Scientist: The target is methylmalonyl-CoA mutase from Streptomycetaceae.

Target sequence: MSLTVVTCNAQYRGLLACGATSLSVVFDLPTRMGRDSDAPMASGHVGRTGVAVDSVDDMRVLFSGIPLDRISTSMAAGASAAVLVLLYQLVAEEQGVAADRLRGQAARRSRIFPPGPSARLDAELRAYCRSEIPEWFTGPQPAAAPARHGHGSTDPAVEARQAERIAKLRAWRCQERVAEALLRMRRAAAGSDNVVYPMKDALSAGATVGEVCDVLRDTWGTHPPAAADHAGGADPAGATAWRPPDPRSRRGQPFR

Starting minibinder: SLEELLDKVDYEYFGLTEKQYEQFKKENYESIKKVFDQGEGNEDMQKELIVFDILAFVEELNQ

The predicted pose of the binder on its target:
Amino acid sequence: MSLTVVTCNAQYRGLLACGATSLSVVFDLPTRMGRDSDAPMASGHVGRTGVAVDSVDDMRVLFSGIPLDRISTSMAAGASAAVLVLLYQLVAEEQGVAADRLRGQAARRSRIFPPGPSARLDAELRAYCRSEIPEWFTGPQPAAAPARHGHGSTDPAVEARQAERIAKLRAWRCQERVAEALLRMRRAAAGSDNVVYPMKDALSAGATVGEVCDVLRDTWGTHPPAAADHAGGADPAGATAWRPPDPRSRRGQPFR
Amino acid sequence: SLEELLDKVDYEYFGLTEKQYEQFKKENYESIKKVFDQGEGNEDMQKELIVFDILAFVEELNQ
Repeated sequence: MSLTVVTCNAQYRGLLACGATSLSVVFDLPTRMGRDSDAPMASGHVGRTGVAVDSVDDMRVLFSGIPLDRISTSMAAGASAAVLVLLYQLVAEEQGVAADRLRGQAARRSRIFPPGPSARLDAELRAYCRSEIPEWFTGPQPAAAPARHGHGSTDPAVEARQAERIAKLRAWRCQERVAEALLRMRRAAAGSDNVVYPMKDALSAGATVGEVCDVLRDTWGTHPPAAADHAGGADPAGATAWRPPDPRSRRGQPFR
Repeated sequence: SLEELLDKVDYEYFGLTEKQYEQFKKENYESIKKVFDQGEGNEDMQKELIVFDILAFVEELNQ
């Protein structure tokens, strides 16, 4: 069975009907990395190891018929943890659920793989949650690893369908609202204001996961932290996934 | 070149041993070559495409 918001919703409703009081959601790799399902790097990965979520429309389907004030939800979060929490909050608001009744947890992951949000975003998300969804980080960690839904090879039909959903979203949303909200988000990211508040507005207006994450990548990836730049030295990529040139490497120097 | 780019990967960052990284390269060579050629002229894109394939491989190891 292919992993989609529709098929995962059916599985979650089945678990709740059997007495579950908590859910663990596993998002696919593009979603956890904050990339839209139609982005080039997402090709071949959409719905492969988890469910794809690109917008509030997808999160709405994923939790359709599930009262969010009666469960605790653990999300396997990566770089997009703030986005996913905000999408969940938006769906809860559509259900009329009071903010202080939302309980959840972003599942802890090793900072090595996949990387979590930046230290700034993590701190701003936690401050946001203390103010706006105060019970969010008080939920129990699941005893078991997040549930996996559908595995193995990529289904091209799932990928194509998800791309079609994004295209429909972009065609029907108010582009001016989205652009204005993304601009406010960029201004907060470039300054010291909490970025999570304008990020919620952007997602509510119909911005995609990739679009809000792109604002952060463009702003924080193009404004290197002064201390990190001085500490990083000669590595032009600055990424921990890519080794700097080493004079002793096989490419650059023969060994003795 | 593709081989030079793959030699720059810090596989320990991903939690892989050298043997596991060699296995990734061996098993995924044709896929990696496709994405490398697709991203010709844009090394940052090539790097990101390769990172996604590595991450998918690591997830399959952890199943």

Every structure and outcome here is computed rather than measured.

What does Y13L/D53L do to the binder? Y13 rests on target T240 and A241, and D53 hydrogen-bonds to target H45.

Colleague: It ranks worse, with no reliable placement on the target. Leucine cannot make that hydrogen bond and offers less surface than tyrosine, so either replacement could be responsible.

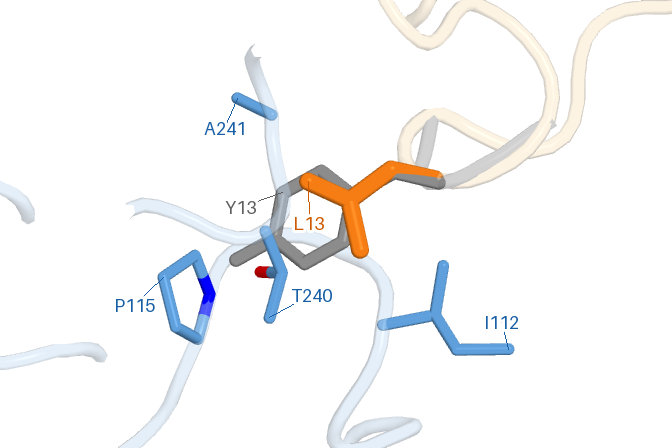
Y13L near target T240 and A241, with old side chains gray, new ones orange and target residues blue. Each close-up shows one of several predicted models, with close polar atoms joined by dashes; the discussion ignores those that don't recur across predictions.

Scientist: And F14P/L55W/E59L? F14 touches target A241, L55 meets target L29 and M33, and E59 forms a salt bridge with target R32 and a hydrogen bond with T49.

Colleague: The calculation disfavors it and leaves the pose uncertain. Proline restricts the loop, tryptophan may crowd its site, and leucine cannot pair with arginine.

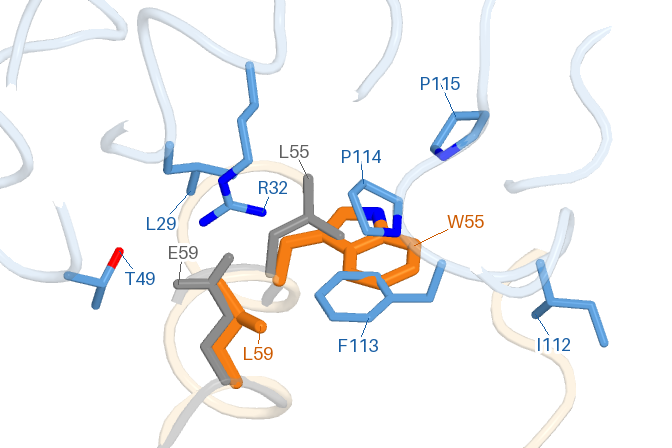
L55W and E59L near target L29, R32 and T49.

Scientist: What about F52M/L55E/Q63E? F52 nestles among target L29, P30, M33, R35, M41 and H45, beside L55, while Q63 grazes target R148.

Colleague: It comes out behind in the prediction, without a dependable pose. Removing a ring and bringing charge into a largely hydrophobic patch are both plausible causes.

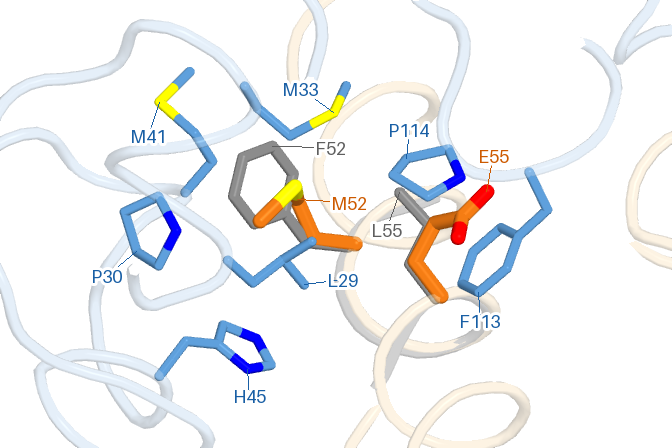
F52M and L55E near target L29, M33 and M41.

Scientist: D7Q/E59S? D7 has a backbone hydrogen bond with target R243, and E59 pairs with target R32.

Colleague: That is predicted to impair binding, and no clear arrangement emerges. Serine is short and uncharged, so I suspect the missing salt bridge, though D7Q may contribute.

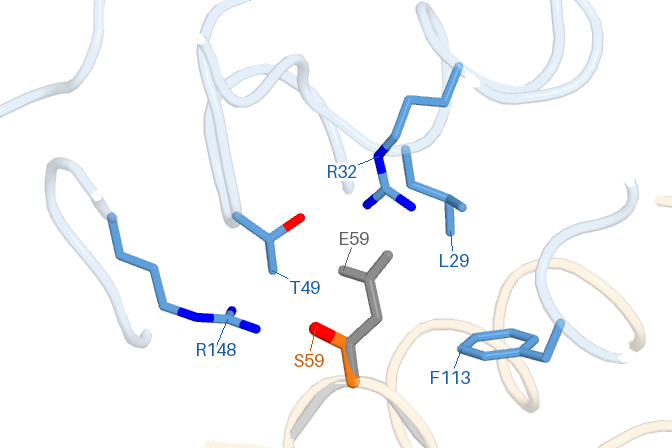
E59S near target R32 and T49.

Scientist: N28D/Q38K/E40K changes residues without lasting target contacts. How does it fare?

Colleague: It is predicted to be tolerated, ranking about level, so the starting design remains the current lead. K38 brushes target P40 and S43. The pose shifts, with binder L5 and K8 trading target W242 and R243 for F255 and R256, apparently without net benefit.

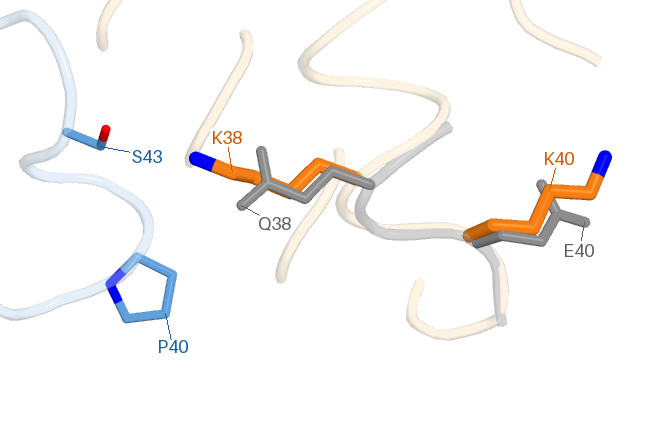
Q38K and E40K with target P40 and S43.

Scientist: Take E4D/K47V. E4 forms a salt bridge with target R251, and K47 lies against target W242.

Colleague: This variant ranks worse and cannot be placed reliably. Both side chains get shorter, perhaps too short to reach their partners.

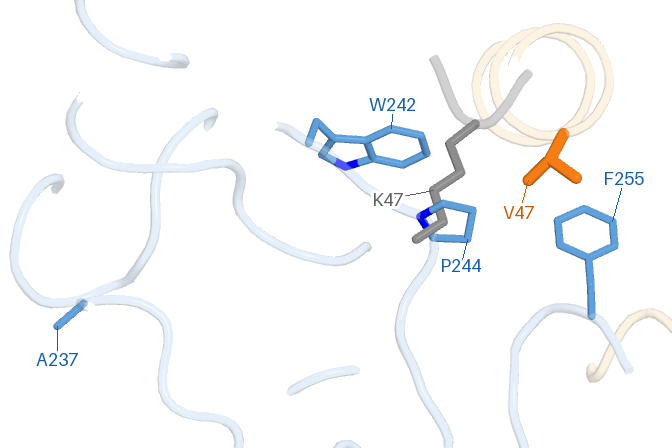
K47V near target W242.

Scientist: What of E4R/L49Y/F52V? E4 pairs with target R251, L49 touches target M41, and F52 fills the patch around target M33.

Colleague: It is predicted to be damaging, with the pose unresolved. Arginine could repel target R251, tyrosine may be too bulky, and valine would cover less of the patch.

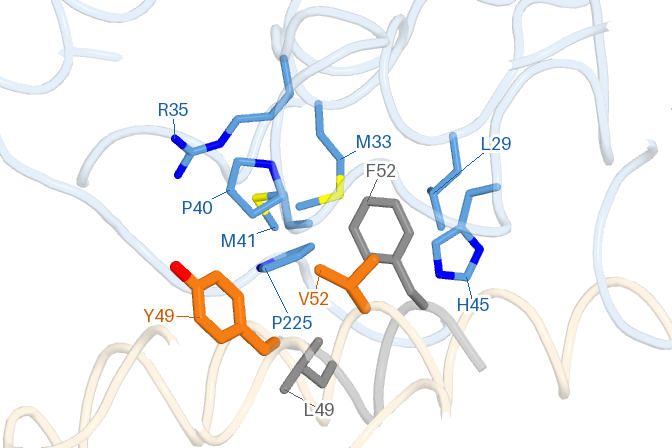
F52V and L49Y near target M33, R35 and M41.

Scientist: And D10E/G15Y/E59W? D10 bonds backbone to backbone with target A241 and touches R243, G15 has no regular partner, and E59 engages target R32.

Colleague: It falls behind in the prediction, lacking a trustworthy pose. Tryptophan gives up the charge at 59, and losing glycine may strain the loop.

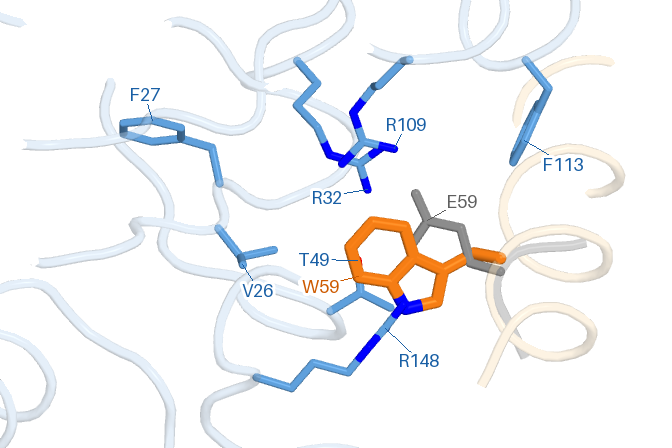
E59W near target R32 and T49.

Scientist: How about E12Y/F52H? E12 makes no consistent target contact, whereas F52 lies among target L29, M33 and M41.

Colleague: The calculation disfavors it and finds no convincing pose. Histidine keeps a ring, but a smaller, more polar one that probably suits those neighbors less. E12Y could also matter.

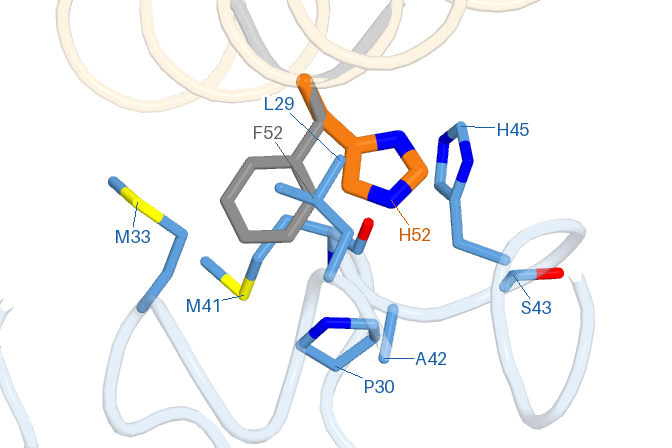
F52H near target L29, M33 and M41.

Scientist: K47M/E59Q? K47 leans on target W242, and E59 contacts target R32 and T49.

Colleague: It ranks far worse, with no settled placement. Both replacements roughly preserve size while removing charge, which suggests that charge matters at one or both positions.

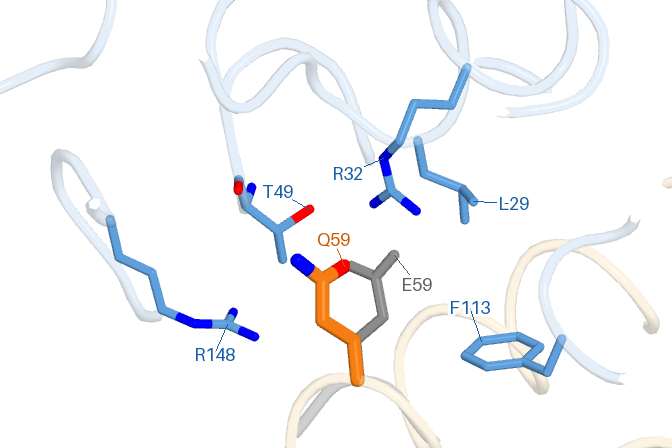
E59Q near target R32 and T49.

Scientist: What happens with G39L/M45Y? Neither original residue touches the target consistently.

Colleague: It is predicted to improve binding greatly and becomes the current lead. L39 now rests against target P40, and Y45 against target M41. The pose shifts too, with the binder's first helix and loop exchanging some contacts at target W242 and R243 for P254 through R256. A similar shift brought no gain with N28D/Q38K/E40K, so the added hydrophobic packing is the likelier reason, though the two replacements share the credit.

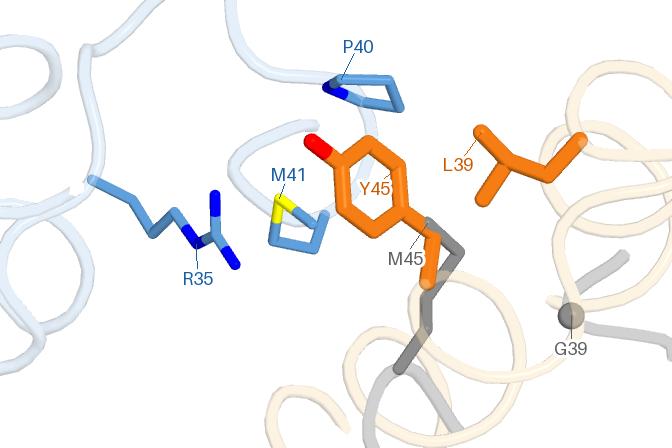
M45Y and G39L near target P40 and M41.

Scientist: From there, K8A/I54V/A56G? K8 shares a backbone hydrogen bond with target R256, I54 has no stable target contact, and A56 skims target L29 and H45.

Colleague: The calculation favors it, making it the current lead. A8 keeps the bond, which needs no particular side chain. V54 and G56 behave like their predecessors, and binder E59 gains packing against target T49. Smaller side chains might allow a closer fit, but the contacts explain little.

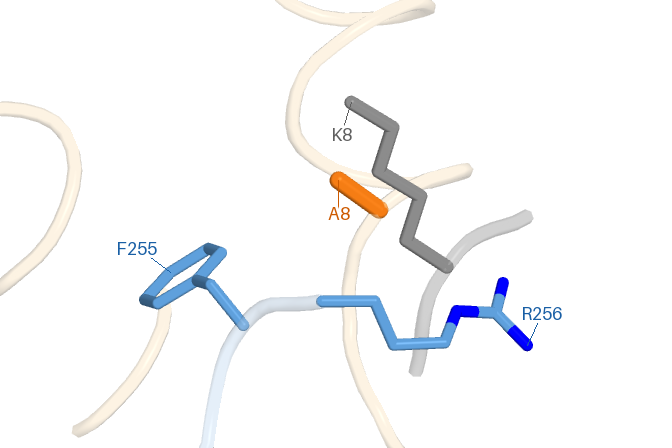
K8A near target F255 and R256.

Scientist: And E3D/E40K/L49A? Of these, only L49 regularly touches the target, at M41.

Colleague: It comes out ahead in the prediction and carries forward as the current lead. A49 still meets target M41, while D3 and K40 have no steady partners. Binder Y13 gains a backbone hydrogen bond with target A227, V51 gains packing on target W242, and E59 loses its packing on target T49. Less bulk at 49 may help the binder settle, although its effect isn't isolated.

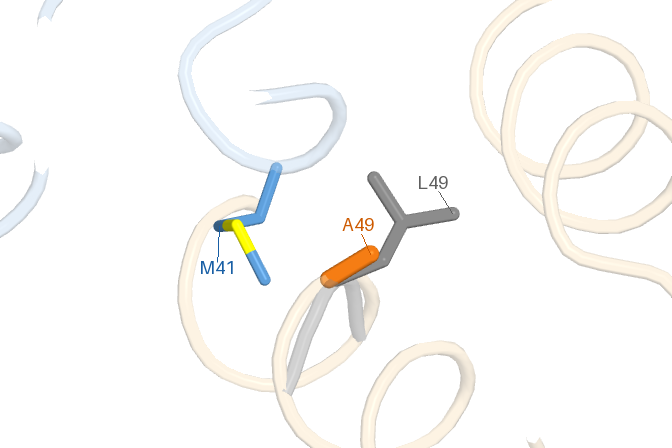
L49A beside target M41.

Scientist: What about F14V/K47M/F52I? The old residues contact target A241, W242 and the patch around M33, respectively.

Colleague: It is predicted to be severely damaging, and the pose becomes unreliable. Branched side chains probably substitute poorly for the flat rings, and position 47 again loses its charge.

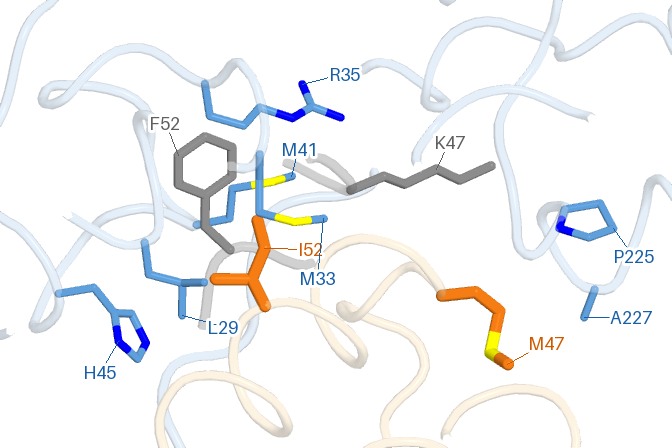
F52I and K47M near target L29, M33 and M41.

Scientist: L39Y/A49L? L39 sits on target P40, and A49 on target M41.

Colleague: That ranks far worse, although both new residues keep the same partners. The contacts don't account for it, but extra bulk at either position may spoil the fit.

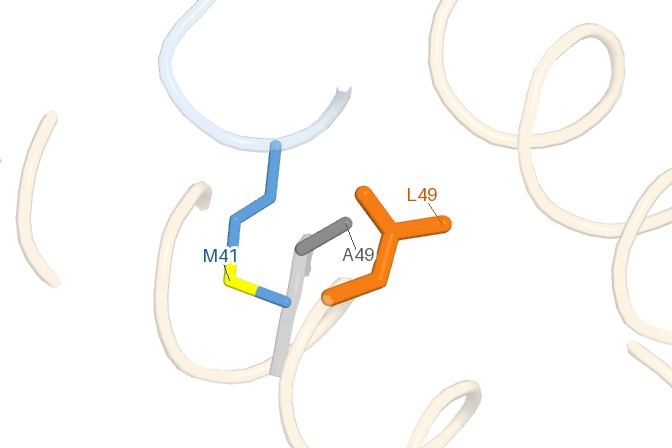
A49L beside target M41.

Scientist: And V9L/Y13I/Q38L? V9 touches target W242, and Q38 only grazes target P40. Y13 lies along target P224 to A226 and A239 to A241, hydrogen-bonding to the backbone at P224 and A227.

Colleague: The calculation strongly disfavors it and yields no firm pose. Isoleucine lacks tyrosine's ring and hydroxyl, as leucine did earlier, so Y13I is my main suspect among the three.

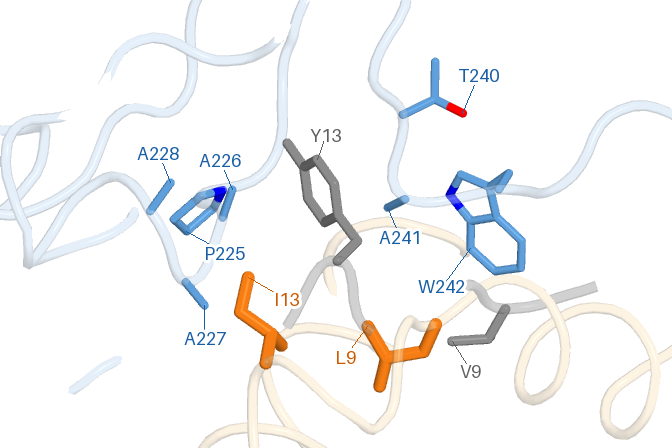
Y13I and V9L near target P225, A241 and W242.

Scientist: What does D10R/A49Y do? D10 has a backbone hydrogen bond with target A241, and A49 touches target M41.

Colleague: It comes out far behind in the prediction, with its placement in doubt. Arginine brings positive charge near target R243, and tyrosine may crowd target M41.

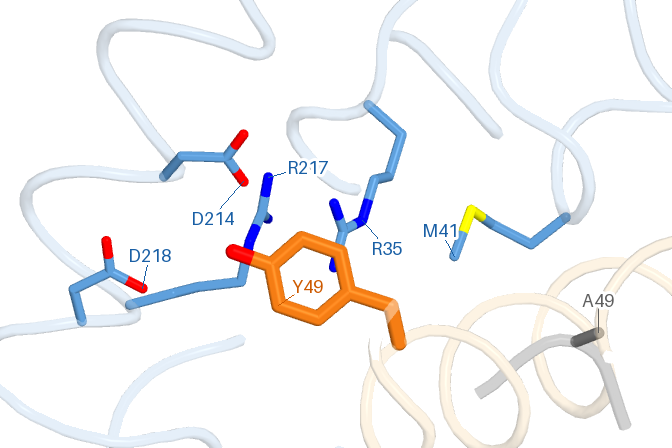
A49Y near target R35 and M41.

Scientist: Which design is best overall?

Colleague: The one carrying E3D/K8A/G39L/E40K/M45Y/L49A/I54V/A56G. It ranks far better than the start, and its interface is confidently predicted.

Final sequence: SLDELLDAVDYEYFGLTEKQYEQFKKENYESIKKVFDQLKGNEDYQKEAIVFDVLGFVEELNQ

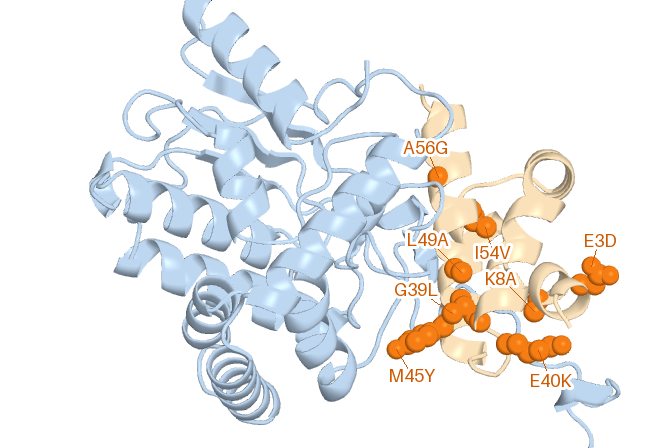
The final complex, with the target pale blue, the binder pale orange and side chains differing from the start as orange spheres.

Scientist: So what does this target want from a binder?

Colleague: The predictions favor a hydrophobic core with charged edges, though replacements always came in groups, so individual preferences are inferences. Binder F52 and L55 cover target L29 and M33. Leucine at 39, tyrosine at 45 and a small residue at 49 fit against target P40 and M41. Binder Y13 supplies a ring and hydroxyl to the loop around target P224, with F14 on target A241, while binder L5, V9, K47 and V51 gather around target W242.

At the edges, acidic E48, E59 and E60 pair with target R35, R32 and R48, and binder D53 hydrogen-bonds to target H45. Binder position 8 keeps its backbone bond with just an alanine.

The predictions argue against replacing F52, Y13 or K47, removing the charge at 59, or adding bulk at 49 or beyond leucine at 39.